# Nanobody mutations against a Geomicrobium transcription regulator

A binder at this site must accommodate acidic and basic side chains lying close to hydrophobic patches, across helices, strands and loops. Covering the nonpolar surface risks taking water from charged groups that then need new partners. The target is a transcription regulator from an unclassified Geomicrobium, possibly a single domain of it, and the binder is a nanobody. All structures and binding outcomes here are computed, not measured.

Target sequence: MDQRYGRLTRQELLREVTTLTERARKAEQKGMLSEFEVYERKKTIAQSYLLDRKQYEPGKRYEIQGEDQGSLLISYMNGVFAWGYRDGETDLTAIPISLLKRHAT

Starting nanobody: QVQLVESGGGLVQAGGSLRLSCAASGITYPIFSMGWYRQAPGKERELVAGIRWTDGRTYYADSVKGRFTISRDNAKNTVYLQMNSLKPEDTAVYYCAALAYDSGGLRYWGQGTQVTVSS

The predicted pose of the binder on its target:
């Protein structure tokens, strides 16, 4: 359950990320793509809980991890999700903070 | 309310092609991935192709590699499956699926579209 990550210690979260990484790798190697997706999604959420949510500030712009993914202008935070607008878009969307680069641009 | 709407299924002769489309609406959390599953009678539903939403990486079941291509339109939360060199064993109901970053981690499913490949 993703919400339980908020109750884990940092060491427990790091262990969880390690476990999910291993499970995702094994699932992909075995062609178990549905499980691979589930583990990768959970890993992204767990990684967000390891970060300091206060470093992601409304009104500031953060690049999204990955090639040519643009940036997010944050409107507000809800837990480990930054809600805002991607470059050139008018629809509000949410990005887990582990997918954002740490420093505002 | 979340809705996934598929289109493009039908009857086709072996060696032919079909293109499936799926549009997602009502998802309030960002999408982690979208993809296509299929289920033939008496078989378990299997993931055929998926695309990770943040970086566009694709992945395919071995049985369709080189024949099927998944693509997306980020702005419209829409995914496409180009199915070439179709074989009778590709006959199945094809379901669009989305996996979002919501707290439940559940997949959202479309109603399915029938693909029938005749020899």

Numbering is sequential along each chain, not by an antibody scheme. Every mutation is made in the binder and compared with the current lead, initially the starting design.

## 1. Position 107

With serine in place of Arg107 in CDR3, the predicted interaction suffers severely. Arginine forms a salt bridge with target Glu37 and hydrogen-bonds to target Ser34, including its backbone. Serine, short and uncharged, holds no lasting contact, and binder Tyr59 also loses its hydrogen bond to Glu37.

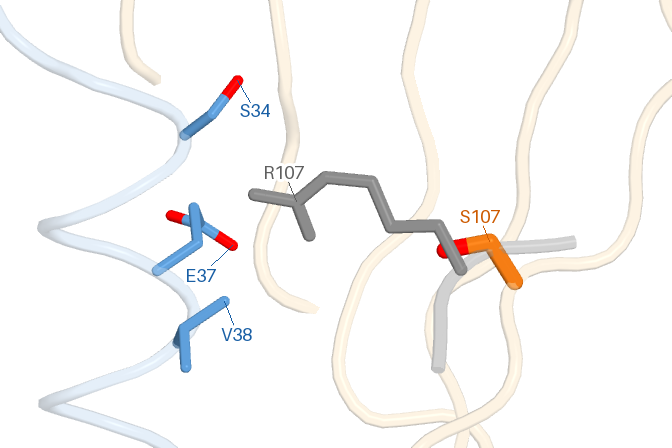
Serine (orange) replaces Arg107 (gray) near target Ser34, Glu37 and Val38 (blue). Dashes in these pictures mark polar contacts in a single prediction; the description keeps to bonds found in a majority of the models.

## 2. Position 101

Given glycine in place of Tyr101 in CDR3, the model expects greatly diminished binding. Tyrosine lies against target Arg41, Thr44, Ile45, Phe81 and Pro96. Without it the binder cannot be placed reliably, suggesting that the ring anchors the complex.

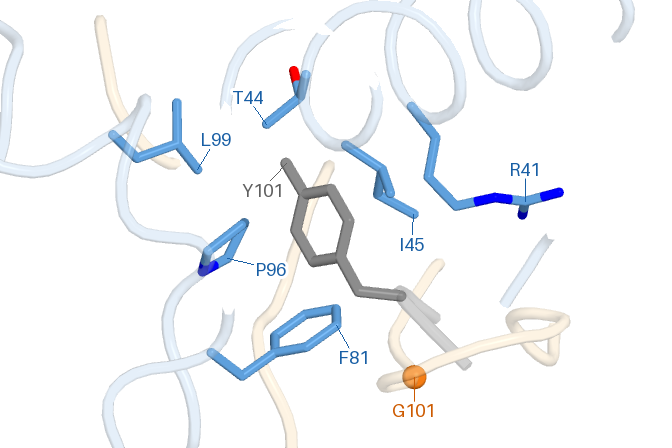
Glycine replaces Tyr101 near target Arg41, Thr44, Ile45, Phe81 and Pro96.

## 3. Position 59

According to the model, glutamate in place of Tyr59 in CDR2 likely enhances binding, and the variant becomes the current lead. Tyrosine contacts target Phe36 and hydrogen-bonds to target Glu37. Glutamate keeps only Phe36 and approaches the like charge of target Glu28. Elsewhere, binder Leu99 gains target Val38, while binder Ala100 loses a backbone hydrogen bond to target Arg41. These contacts do not readily explain the improvement.

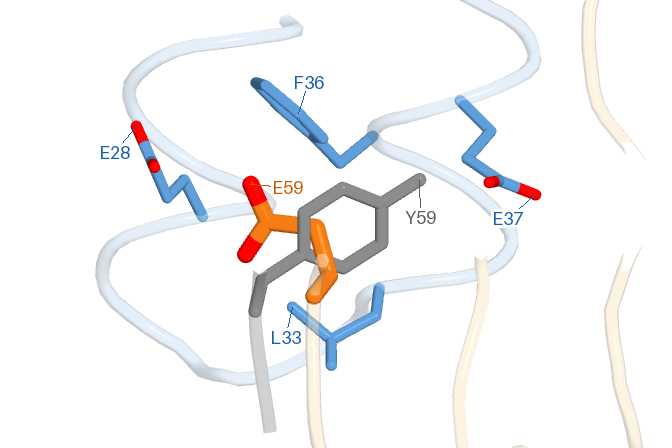
Glutamate replaces Tyr59 near target Glu28, Leu33, Phe36 and Glu37.

## 4. Position 101

With arginine in place of Tyr101, the computed interaction suffers heavily. Tyrosine's contacts with the patch around target Ile45, Phe81 and Pro96 give way to an uncertain pose. Bulk alone appears insufficient, and a positive charge may be unwelcome beside target Arg41.

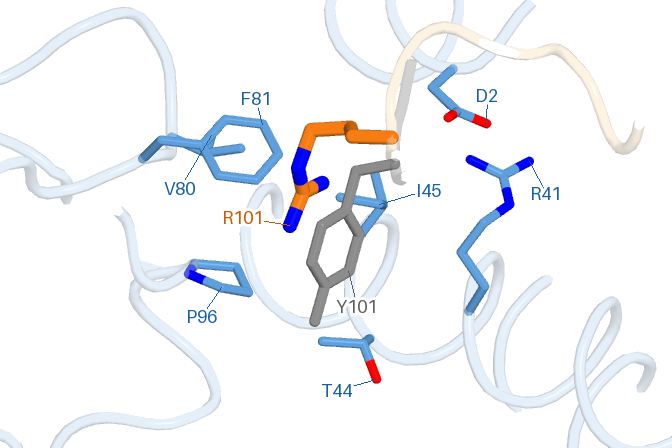
Arginine at 101, overlaid on the earlier pose, is shown with target Arg41, Thr44, Ile45, Phe81 and Pro96.

## 5. Position 101

Given glycine in place of Tyr101, now alongside Glu59, the model again expects far weaker binding. Tyrosine fills the same patch, and its backbone hydrogen-bonds to target Arg41. The glycine variant has no dependable pose, so the need for this side chain appears in both backgrounds.

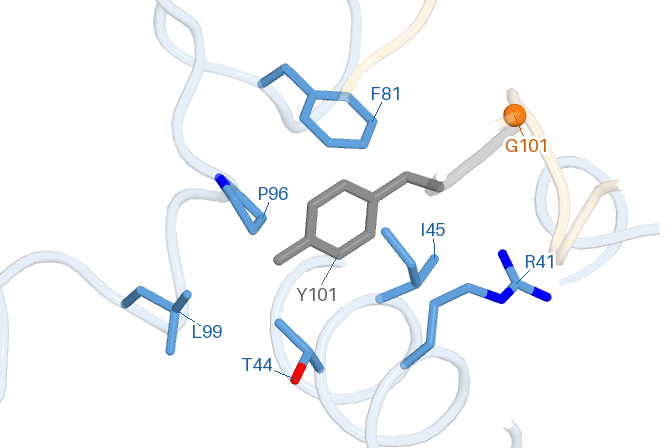
Glycine at 101, overlaid on the earlier pose, is shown with target Arg41, Ile45, Phe81 and Pro96.

## 6. Position 53

The model indicates that tyrosine in place of Trp53 in CDR2 likely diminishes binding sharply. Tryptophan only grazes target Arg86, and tyrosine only grazes target Gln69. However, the CDR1 contacts rearrange, with binder Pro30 leaving target Phe81 and Trp83, and binder Arg52 loses its salt bridge to target Glu40. Tryptophan may therefore matter by supporting the surrounding loops.

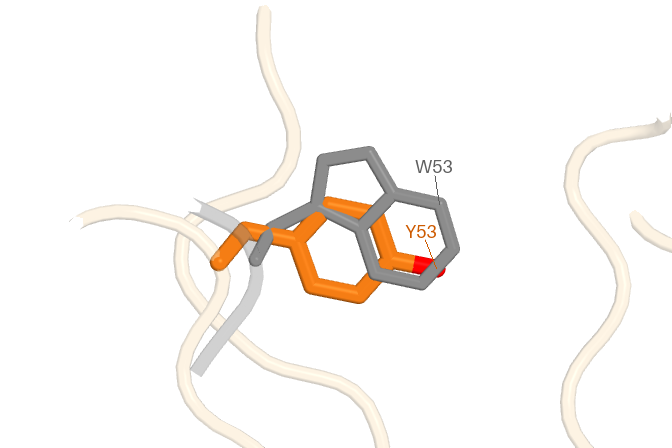
Tyrosine replaces Trp53, with the old binder overlaid on the new pose and no target residue near enough to draw.

## 7. Position 107

With glutamate in place of Arg107, the modelled interaction suffers badly. Arginine pairs with target Glu37 and the backbone of target Ser34, whereas the variant cannot be positioned with confidence. Charge reversal probably turns attraction to Glu37 into repulsion, and it removes a hydrogen-bond donor.

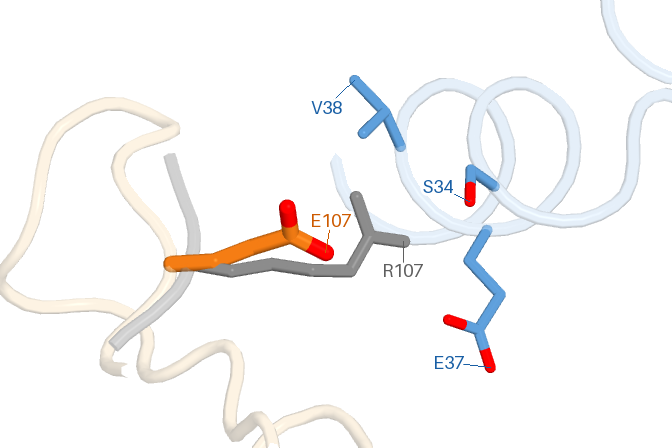
Glutamate at 107, overlaid on the earlier pose, is shown with target Ser34, Glu37 and Val38.

## 8. Position 33

Given alanine in place of Ser33 in CDR1, the model expects much poorer binding. Serine hydrogen-bonds to target Glu37, which alanine merely brushes, and binder Pro30 again leaves target Phe81 and Trp83. The hydroxyl probably helps satisfy a carboxylate that the binder covers.

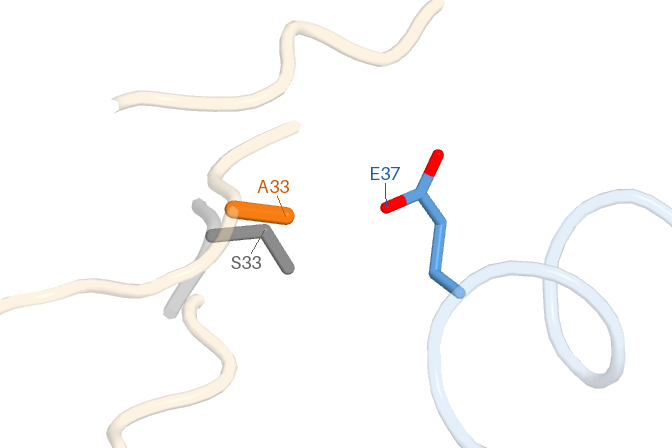
Alanine replaces Ser33 beside target Glu37.

## 9. Positions 54, 59 and 103

Tryptophan in place of Thr54, tyrosine in place of Glu59 and proline in place of Ser103 together likely enhance binding, by the model's account. All three pass into the current lead.

In CDR2, Trp54 keeps threonine's contact with target Leu99 and backbone hydrogen bond to target Arg86, while its larger ring also reaches target Ile64 and Gln65. Tyr59 removes the like charge near target Glu28, contacts target Leu33 and restores the hydrogen bond to target Glu37. In CDR3, Pro103 skims the target where serine had no stable contact, and the backbones of binder Ala100 and Asp102 gain hydrogen bonds to target Arg41. No single mutation can be credited.

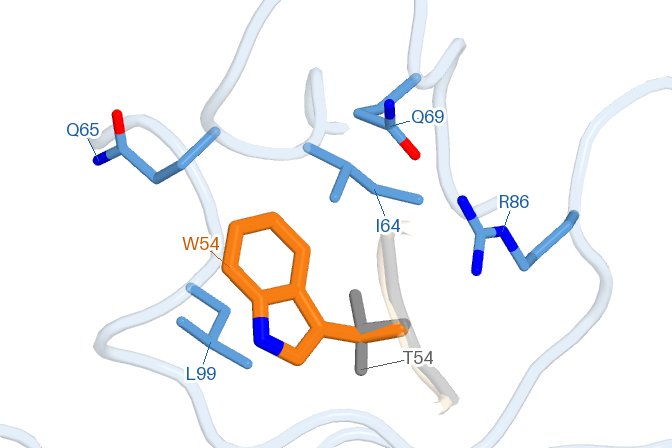
Tryptophan replaces Thr54 near target Ile64, Gln65, Arg86 and Leu99.

## 10. Position 30

With glutamine in place of Pro30 in CDR1, the predicted interaction benefits, and the mutation joins the current lead. Proline rests on target Phe81, Trp83 and Ala94. Glutamine instead hydrogen-bonds to target Arg86, contacts target Ile95 and pairs backbone to backbone with Ala94. Binder Thr28 also pairs with Ala94 and meets Trp83, while binder Tyr29 covers Phe81.

Proline lacks a backbone NH, so replacing it plausibly lets CDR1 align with the target strand. This apparently outweighs binder Trp54 losing target Ile64, Gln65 and Arg86.

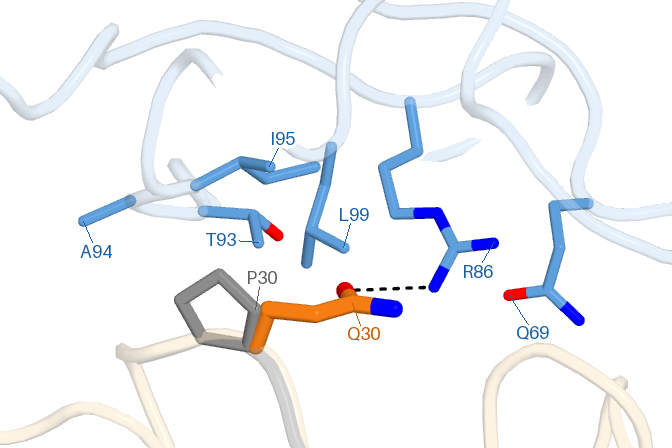
Glutamine replaces Pro30 near target Arg86, Ala94 and Ile95, with the old binder overlaid on the new pose.

## 11. Position 104

Given serine in place of Gly104 in CDR3, the model expects essentially unaltered binding, and the current lead stands. Glycine lightly touches target Asp2 and Arg41, and serine makes no persistent contact, as suits a peripheral position.

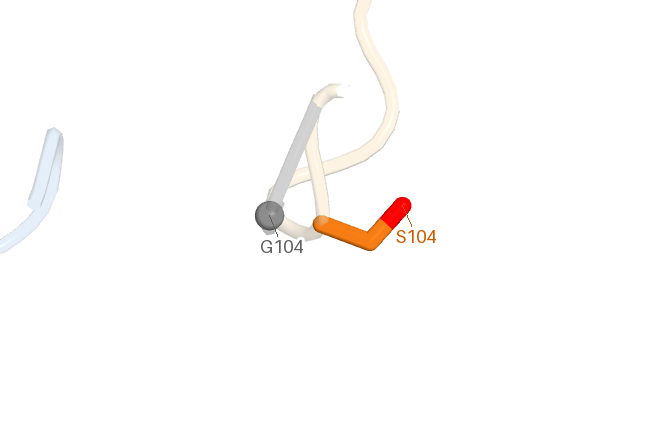
Serine replaces Gly104, with no target residue near enough to draw.

## 12. Position 28

In the model, isoleucine in place of Thr28 in CDR1 likely has little effect on binding, so threonine stays. Both branched side chains rest against target Trp83, and both residues pair with the backbone of target Ala94. The hydroxyl appears dispensable.

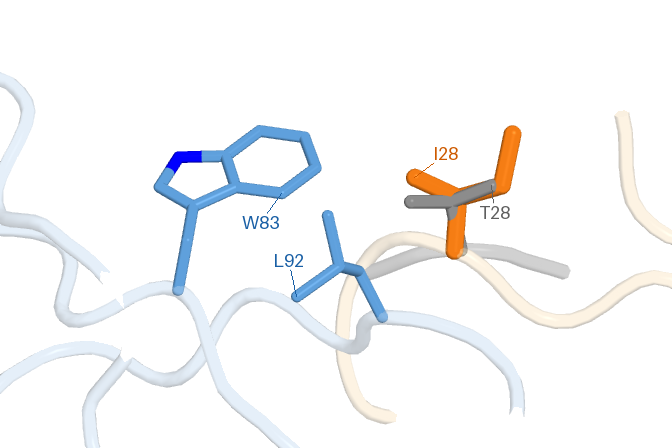
Isoleucine replaces Thr28 near target Trp83 and Leu92.

## 13. Positions 55, 59 and 101

With tyrosine in place of Asp55, leucine in place of Tyr59 and histidine in place of Tyr101, the predicted interaction suffers, and none is kept. In CDR2, Tyr55 lies against target Gly66, where aspartate only brushed target Glu67. Leu59 retains contact with target Phe36 and Glu37 but loses the hydrogen bond and target Leu33. His101 hydrogen-bonds to target Thr44 and keeps target Ile45 and Pro96, but gives up target Arg41, Phe81 and Leu99. The smaller ring may underfill this patch, although its effect is not isolated.

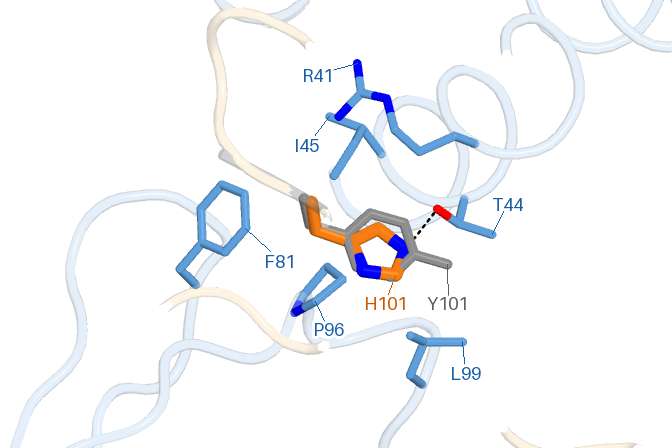
Histidine replaces Tyr101 near target Thr44, Ile45, Phe81 and Pro96.

## 14. Position 32

Given tyrosine in place of Phe32 in CDR1, the model expects about the same binding, and phenylalanine remains. Both rings lie against target Glu37 and Glu40. Tyrosine adds a hydrogen bond to Glu40 but loses target Arg41, possibly an even trade.

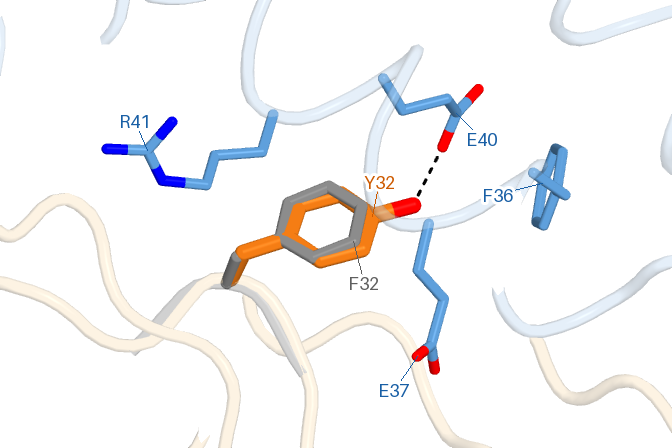
Tyrosine replaces Phe32 near target Glu37, Glu40 and Arg41.

## 15. Position 30

Going by the model, lysine in place of Gln30 likely leaves binding much as it is, so glutamine stays. Lysine preserves the backbone pairing with target Ala94 and contact with target Ile95, adding target Ile64, Leu99 and a hydrogen bond to Gln69. It also replaces the hydrogen bond to target Arg86 with a nearby like charge, which may offset those gains.

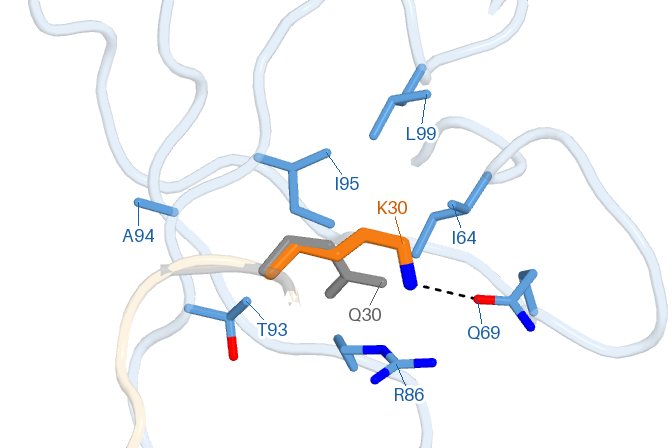
Lysine replaces Gln30 near target Ile64, Gln69, Arg86 and Ala94.

## 16. Position 57

With tyrosine in place of Arg57 in CDR2, the predicted interaction is largely unaffected, and arginine is retained. The salt bridge to target Glu28 becomes a hydrogen bond, and the ring rests on Glu28 and target Phe36. Added packing may compensate for the lost charge pair.

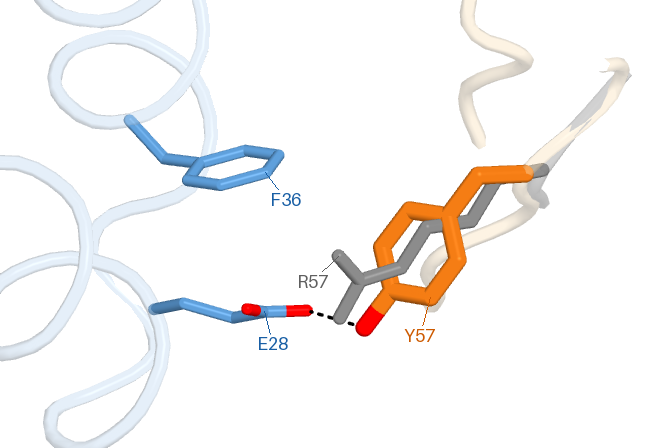
Tyrosine replaces Arg57 near target Glu28 and Phe36.

## What the target wants from a binder

The best design comes from trial 10 and differs from the start by Gln30, Trp54 and Pro103. Its interface is modelled with confidence, and its predicted binding is far better.

Final nanobody: QVQLVESGGGLVQAGGSLRLSCAASGITYQIFSMGWYRQAPGKERELVAGIRWWDGRTYYADSVKGRFTISRDNAKNTVYLQMNSLKPEDTAVYYCAALAYDPGGLRYWGQGTQVTVSS

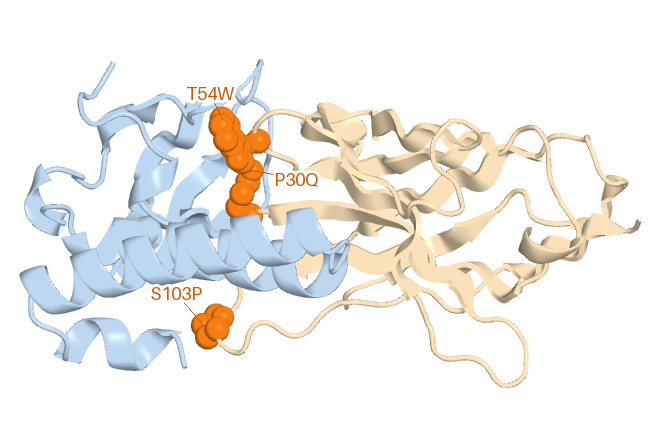
The final complex shows the target in pale blue, the binder in pale orange and the changed side chains as orange spheres.

The predictions favor a large aromatic at binder position 101, with tyrosine spanning the patch from target Arg41 and Ile45 to Phe81 and Pro96. They also favor partners for target Glu37: a long cation at binder position 107 and a small hydroxyl at 33. Binder Tyr59 contributes another hydrogen bond, but its replacement by glutamate shows that it is not essential.

Along the target strand, the favored CDR1 pairs its backbone with target Ala94 and covers target Phe81 and Trp83, with glutamine or lysine at binder position 30 preferred to proline. Binder Trp53 is worth preserving, apparently for loop support, while Trp54 and Pro103 are supported only as part of a combined change. Binder positions 28, 32, 57 and 104 tolerate the substitutions tried.

The predictions argue against glycine or arginine at 101, serine or glutamate at 107, alanine at 33 and tyrosine at 53.